A nanobody against a Methylacidiphilum peroxiredoxin

This site on a peroxiredoxin from Methylacidiphilum posed a problem of mixed chemistry. Aliphatic side chains from a helix, neighboring strands and the N-terminus lay among aspartates and exposed backbone, so a binder had to cover greasy surface while replacing the hydrogen bonds that polar groups lose when water is displaced.

The target sequence was: MIKILTFILTVSRQSSRYQQFLEKLFFYHNQGYQIYIFCLDEGVKEIESLATLAEGVHVLGCAYANQARSLPVIEKATYGGLGLLADLIFGSDLIMAF

The starting nanobody, numbered sequentially along its chain rather than by an antibody scheme, was: QVQLQESGGGSVQAGGSLTLSCAASGYTFSLYAMGWFRQAPGKENEGVAAISASGVLTTYADSVKGRFTISRDNAKDTVYLRMNSLKPEDTAIYYCASGRGRLNLLYGFDYWGQGTQVTVSS

Folding the sequences together gives this model.
């Protein structure tokens, strides 16, 4: 059975919620989930560090939020808007927001 | 009227490669997930691979991971299955399917093609 988990990440490492996100990320990755992380708002600040984390962890970001913060476009990440997020939500077995 | 038409099937020796295509018409292809399923003689239908509407999410059965690649071209309303390192156990009728469901390879696919035969000999 294929298990897909999408995280919606709205905070950076400056938030206490970021540690909670990481704990869930590693827990479900160890359970064999295929993981997607859609970063928006302040979460786009974490795309670069998350993009190289591990095999089976896929990082995506809100293009608008990334550009508004003058952040670089990371080659390994996929960028888009609400349509991309909707695609992830409909395609996933589990959704968690931070 | 939704129509899905597979092509690219055929016979190949073990270790060979084939690419299946599925042309879609009669609906807004880019809003739908696509999948490939197969049925071998005497066996139940099984999911092989699926791809989300945007193409960002893909899933594969464990038996084909690393050997098969699903892709889509929303400008051509076509989904593909590139099959490498083929084995005799990959012999089956391959069906293209379309739906709005999850990519878990079990359910949520409402429209089905007629199938194309793939035969892999040793």
């Amino acid at each position: 059975m294929i298990k897909i988990l999408t995280f919606i990440l709205t905070v950076s490492r400056q938030s206490s919620r970021y540690q909670q996100f990481l704990e869930k990320l590693f827990f479900y990755h160890n359970q064999g989930y295929q993981i997607y992380i859609f970063c928006l708002d302040e979460g786009v600040k974490e795309i670069e560090s998350l993009a190289t984390l591990a095999e089976g962890v896929h990082v995506l970001g809100c293009a608008y939020a990334n550009q508004a913060r003058s952040l670089p476009v990371i080659e390994k990440a996929t960028y888009g808007g609400l349509g991309l997020l909707a695609d992830l939500i409909f395609g996933s077995d589990l959704i968690m927001a931070f | 009227q939704v129509q899905l038409q597979e092509s690219g099937g055929g016979s190949v020796q073990a270790g060979g490669s084939l690419t299946l295509s599925c042309a879609a018409s009669g609906y807004t292809f880019s809003l739908y997930a696509m999948g490939w399923f197969r049925q071998a003689p005497g066996k139940e239908n099984e999911g092989v691979a699926a791809i989300s509407a945007s193409g960002v999410l893909t899933t594969y059965a464990d038996s084909v991971k690393g050997r098969f690649t699903i892709s889509r071209d929303n400008a051509k309303d076509t989904v593909y299955l590139r099959m490498n390192s083929l084995k005799p156990e990959d012999t089956a009728i391959y069906y293209c399917a379309s739906g709005r469901g999850r990519l878990n390879l079990l359910y949520g696919f409402d429209y089905w093609g007629q199938g194309t035969q793939v035969t892999v000999s040793s």

All structures were computed, and whether a mutation raised or lowered binding was a prediction that no experiment checked. At the start, CDR2 made most of the contacts, hydrogen bonding to target D87 and Q34 and covering the nearby hydrophobic surface, while CDR3 reached the target's N-terminus.

Trial 1 introduced S52Q and S54T in CDR2, where both serines hydrogen bonded to target D87. Predicted binding was much weaker than for the starting design. The variant could not be placed reliably, which left the cause, and each mutation's share in it, unresolved.

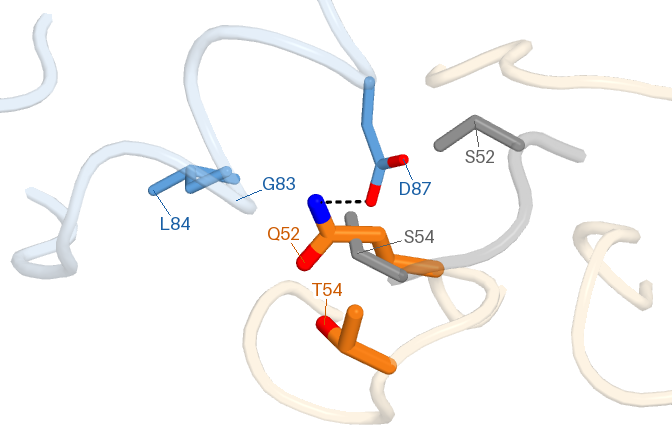
S52Q and S54T are shown near target G83, L84 and D87, with old side chains gray, new ones orange and target residues blue. In every panel, a dashed line is a polar contact in that particular model; the text follows the consensus of the predictions, so the two can differ.

Trial 2 made G101D and L105Y in CDR3. The glycine grazed target F90, and the leucine rested on target I2. The calculation disfavored the pair and gave no dependable structure. A carboxylate near target F90 may have been costly, but its effect was not isolated.

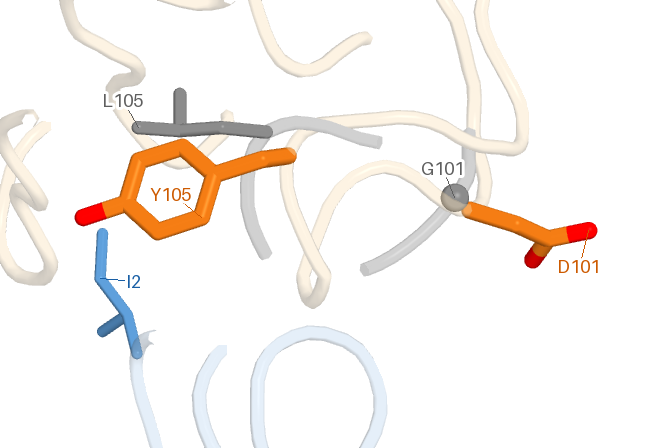
G101D and L105Y are superimposed on the earlier pose, with target I2.

Trial 3 tested L57F alone, at a CDR2 leucine nestled against target Y36, L88 and G91. It was predicted to be very harmful. No clear binding mode emerged, but since phenylalanine is also hydrophobic, the likely trouble was fitting a larger, flat ring into that space.

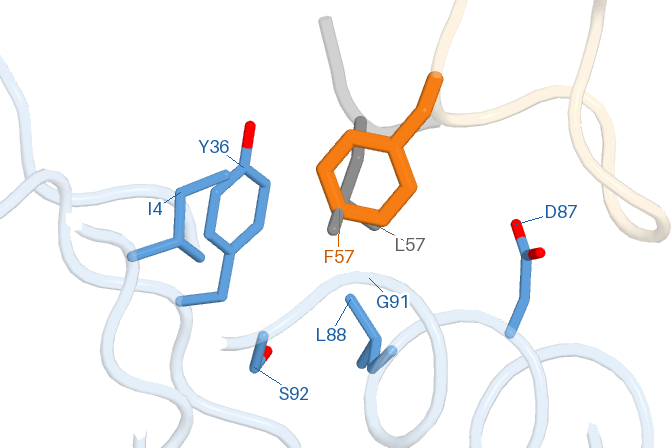
L57F is shown among target I4, Y36, L88 and G91.

Trial 4 combined S54G, T59Q and R102Y. The serine bonded to target D87, the threonine lay against target I2 and I4, and the CDR3 arginine skimmed target F90 through D93. The set was predicted to destabilize the complex severely, so the starting design remained the running best. There was no trustworthy pose to inspect, although glycine necessarily removed a hydroxyl that had served the aspartate.

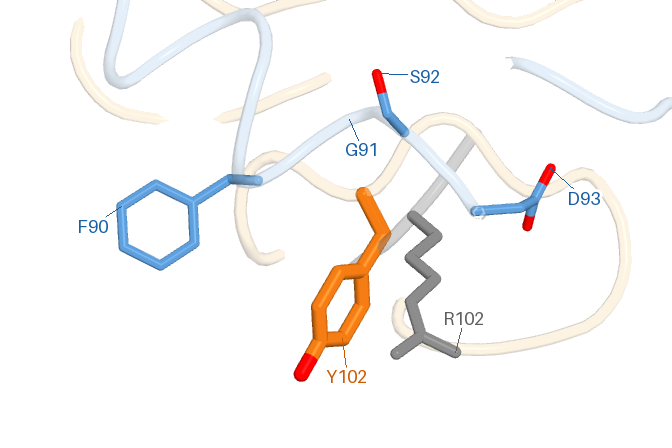
R102Y is overlaid on the earlier pose beside target F90, G91, S92 and D93.

Trial 5 made Y107R, at a CDR3 tyrosine with no persistent target contact. Predicted binding was much stronger, and this became the running best. The arginine had no persistent contact either, but binder A50 and T59 now packed against target M1, and T59 gained a hydrogen bond to the backbone of target I2. Binder S54 stopped packing against target D87. The effect was presumably indirect, perhaps a change in CDR3 that seated the nanobody better on the target's N-terminus.

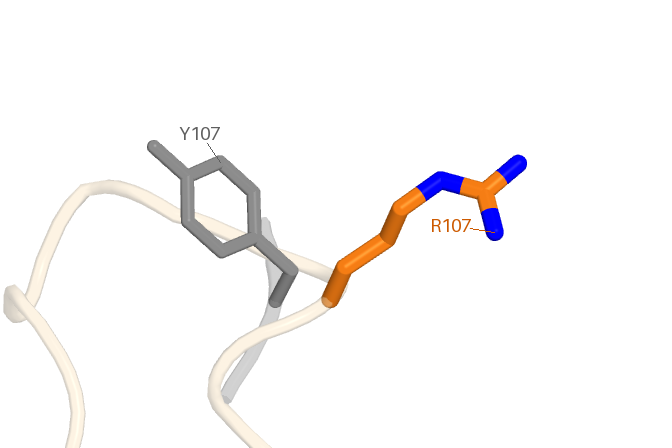
Y107R is shown with no target residue near enough to draw.

Trial 6 added S52G, A53Y and G101K to the Y107R design. The serine side chain and alanine backbone both bonded to target D87, while the glycine brushed target F90. The calculation strongly disfavored the variant and found no convincing placement. Losing a hydroxyl while adding bulk beside the target helix was one plausible cause.

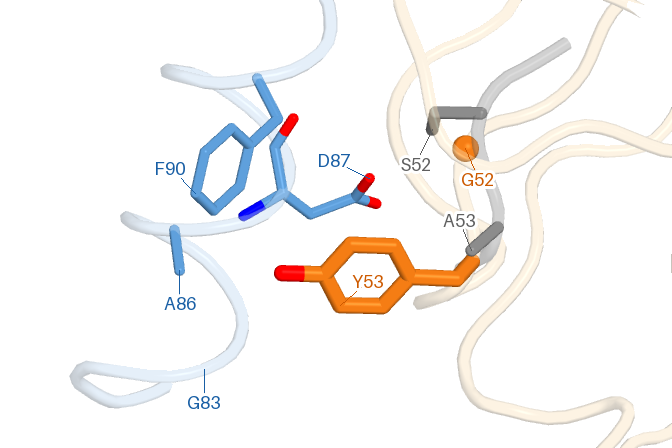
S52G and A53Y are shown beside target G83, A86, D87 and F90.

Trial 7 brought in G55L, T59I and N104I. The glycine lay at the edge of target D87, and the threonine held target M1, I4 and the I2 backbone. The asparagine, in CDR3, hydrogen bonded to target D93 and the backbone of M1 and I2. These mutations were predicted to be very harmful together. Their contacts could not be established, but isoleucine side chains cannot replace those hydrogen bonds, which probably mattered.

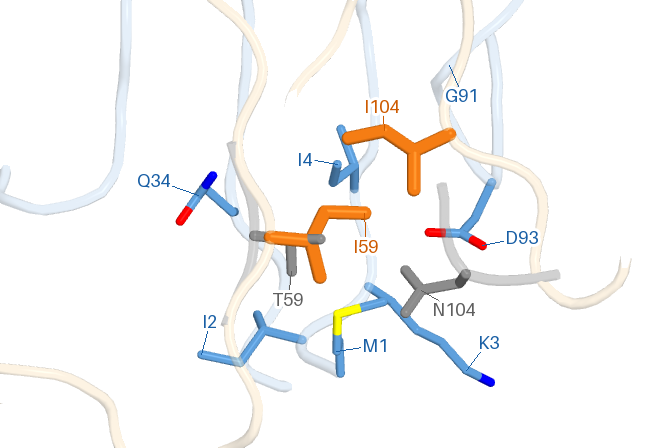
T59I and N104I are laid over the earlier pose near target M1, I2, I4 and D93.

Trial 8 made T58S and T59S in CDR2. The backbone of binder T58 bonded to target Q34 and Y36, and T59 sat against the target's N-terminal segment. Predicted binding fell sharply, and the pose was uncertain. Serine keeps the hydroxyl, so the loss suggested a role for a threonine methyl group, perhaps in packing against target M1 and I4.

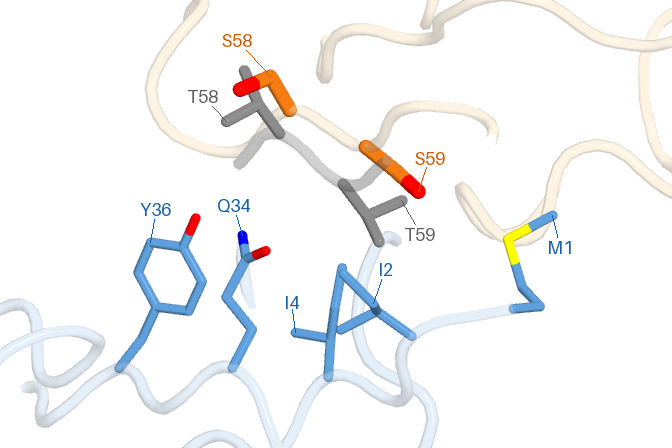
T58S and T59S are shown with target M1, I2, I4, Q34 and Y36.

Trial 9 paired S52K with T58I, changing the serine bonded to target D87 and the threonine whose backbone met target Q34 and Y36. The pair was predicted to destabilize the complex greatly. No reliable structure explained why, but offering the aspartate a positive charge was evidently not enough in this combination.

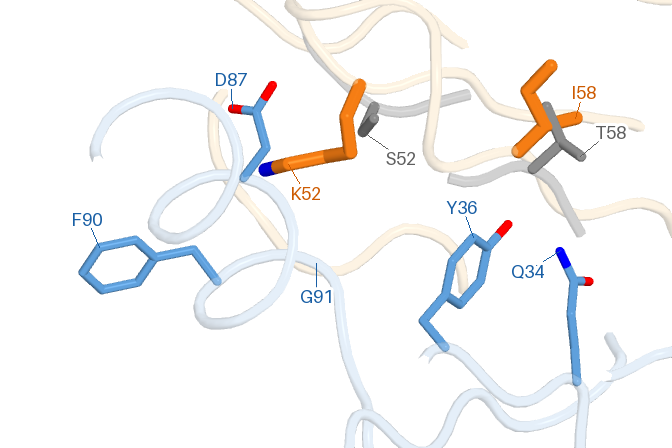
S52K and T58I are shown near target Q34, Y36, D87 and G91.

Trial 10 applied V56T, L57A and T59S along CDR2. The valine covered target L84, the leucine met target Y36, L88 and G91, and the threonine engaged target M1, I2 and I4. The calculation heavily disfavored the set and left its position unsettled. Each mutation removed nonpolar surface, so poorer hydrophobic packing was a reasonable inference.

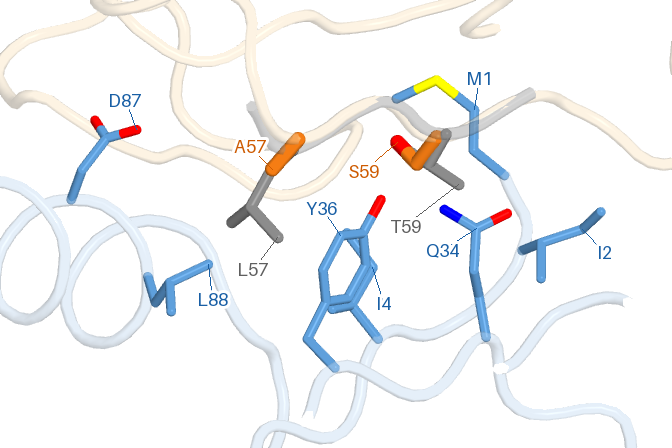
L57A and T59S are superimposed on the earlier pose near target M1, I4, Y36 and L88.

Trial 11 introduced S54K, R102S and N104K. The serine bonded to target D87, the arginine leaned on target S92, and the asparagine bridged the target's N-terminus and D93. Predicted binding was far weaker, with no credible pose. Although both lysines replaced partners of aspartates, their long side chains may have been unable to reproduce the close hydrogen bonding.

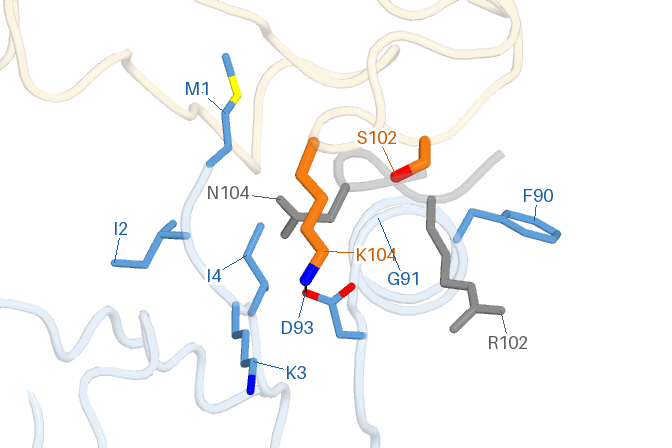
R102S and N104K are shown with target M1, I2, F90, G91 and D93.

Trial 12 tested S54T by itself, at the serine bonded to target D87. It was predicted to be very harmful. The threonine bonded to that aspartate through both backbone and side chain, and packed against it too. Elsewhere, however, binder A50 and T59 lost their packing on target M1, and T59 lost its bond to the target I2 backbone. A snugger local fit seemed to have cost the contacts gained with Y107R.

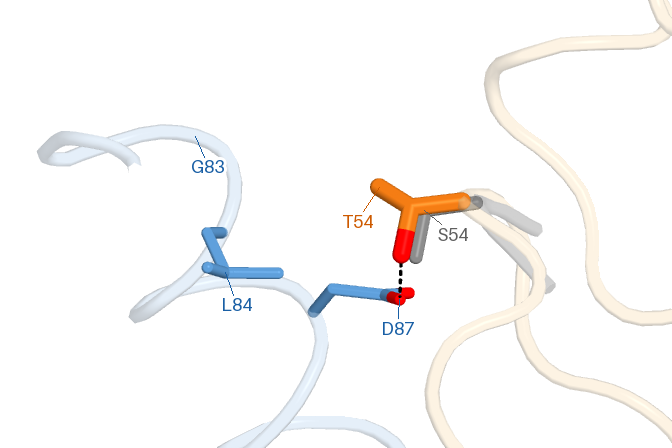
S54T is shown beside target G83, L84 and D87.

Trial 13 made G55R and G101E, at glycines that only brushed target D87 and F90, respectively. The calculation strongly disfavored them and could not place the nanobody with confidence. Either loop may have needed glycine's small size or backbone freedom.

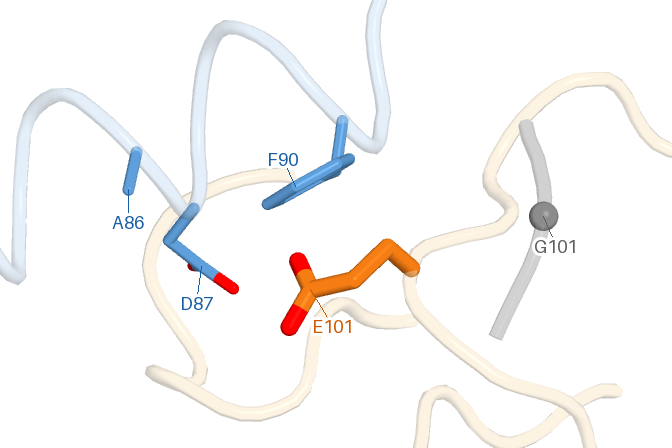
G101E is overlaid on the earlier pose near target A86, D87 and F90.

Trial 14 combined S52Q, S54T and T58L, still on the Y107R background. Both serines bonded to target D87, and the threonine backbone to target Q34 and Y36. The set was predicted to stabilize the complex, and all three mutations entered the running best. Binder Q52 bonded to the backbone of target D87 and packed against D87 and G91. Binder T54 held the same aspartate through backbone and side chain while packing on it and on target L84, and binder L58 preserved the backbone bonds of its predecessor.

Broader coverage of the helix, with the N-terminal contacts intact, probably explained the gain. Yet S52Q with S54T had been disfavored in the starting design, as had S54T alone after Y107R. Their value appeared to depend on the surrounding sequence, and no single mutation could take the credit.

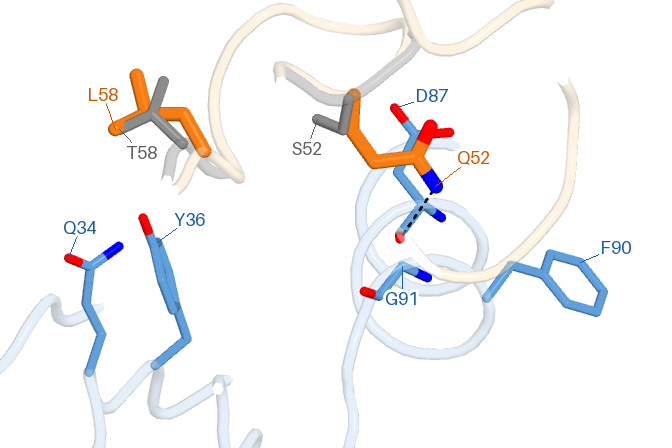
S52Q and T58L are shown with target Q34, Y36, D87 and G91.

Trial 15 made T59I, R102S and N104L. The threonine and asparagine hydrogen bonded to the target's N-terminal backbone, the asparagine also to target D93, and the arginine now shared a backbone hydrogen bond with target F90. Predicted binding was much weaker. The nanobody adopted a different pose, with I59 making no lasting contact, S102 and the L104 backbone bonding to target D87, and L104 resting on target L88. Removing the polar anchors may have released the original arrangement, and the new contacts apparently did not compensate.

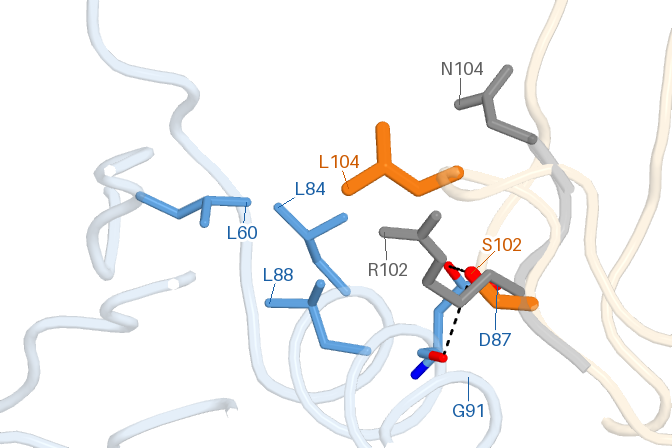
R102S and N104L are shown near target L84, D87 and L88, with the old binder superimposed on the new pose.

Trial 16 tested L57K, at the leucine now surrounded by target I4, Y36, L88 and G91. It was predicted to destabilize the complex severely, and no reliable pose remained. Burying a charge there would be expensive. Together with L57F, this suggested that the patch selected for shape as well as hydrophobicity.

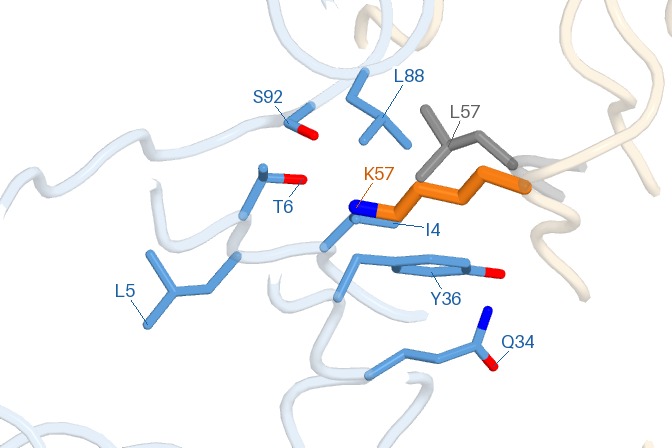
L57K is laid over the earlier pose among target I4, T6, Y36 and L88.

Trial 17 introduced L58Y, T59V and G101H. The leucine backbone bonded to target Q34 and Y36, the threonine engaged target M1, I2 and I4, and the glycine grazed target F90 and G91. The set was strongly disfavored by the calculation, with its geometry unresolved. Valine mimics threonine's shape without its hydroxyl, so a lost hydrogen bond was a candidate cause, though either new ring could also have interfered.

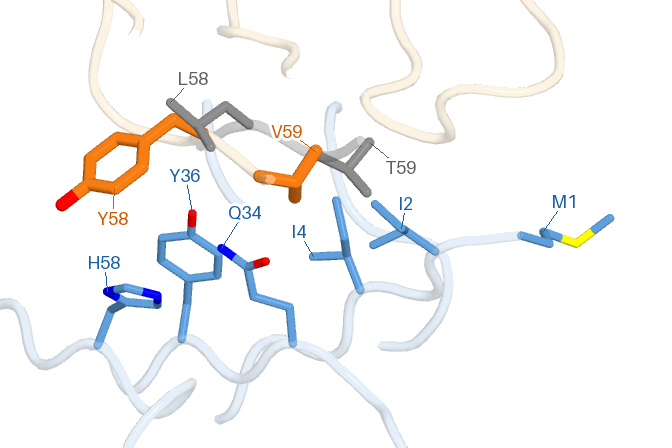
L58Y and T59V are shown near target M1, I2, I4, Q34 and Y36.

Trial 18 paired L31T in CDR1 with L105Y in CDR3. Neither leucine had a consistent target contact in the running best. The pair was predicted to be helpful and was kept. Neither new residue touched the target consistently, so the contacts did not explain the gain.

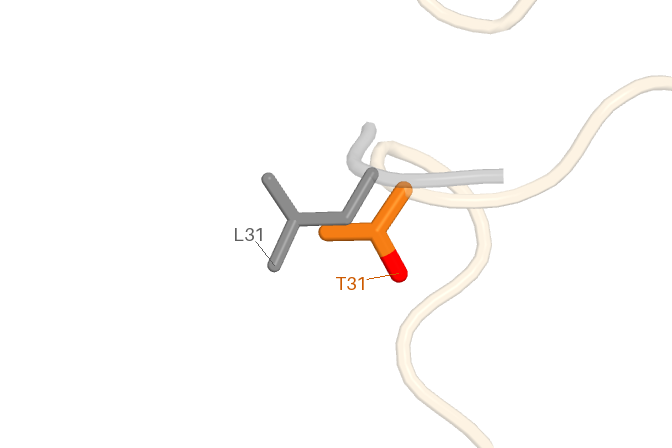
L31T is shown with no target residue within drawing distance.

The best design overall carried L31T, S52Q, S54T, T58L, L105Y and Y107R, with a confidently modelled interface and much stronger predicted binding than the start.

Its sequence was: QVQLQESGGGSVQAGGSLTLSCAASGYTFSTYAMGWFRQAPGKENEGVAAIQATGVLLTYADSVKGRFTISRDNAKDTVYLRMNSLKPEDTAIYYCASGRGRLNYLRGFDYWGQGTQVTVSS

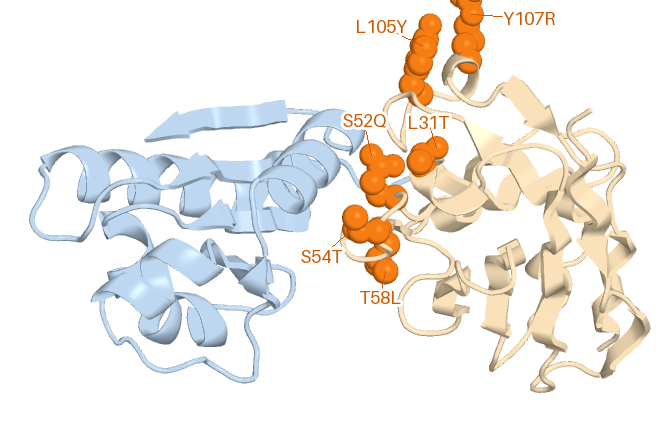
The whole final complex is shown with the target pale blue, the binder pale orange and side chains that differ from the start as orange spheres.

The predictions favored a binder with an aliphatic center flanked by well-placed hydrogen bonds. At the center, binder L57 fitted against target I4, Y36, L88 and G91, while binder V56 covered target L84. On one side, target D87 was best served by neutral polar side chains, Q52 and T54, favored together in the company of L58 and R107. On the other, binder T59 and N104 supplied short polar groups to the target's N-terminal backbone, with N104 also holding target D93. Binder A50, D62 and K65 added packing on target M1 or I2. The binder's backbone contributed as well, at L58 to target Q34 and Y36, at Y60 to target I2 and at L103 to target G91. Arginine was preferred to tyrosine at binder position 107 despite making no steady contact.

The calculations argued most directly against phenylalanine or lysine at binder position 57. Every combination that replaced binder T59 or N104, or enlarged G55 or G101, was also disfavored, although those mutations were never tested alone. Above all, the predictions favored a closer fit on the target's helix only when the hold on its N-terminus survived.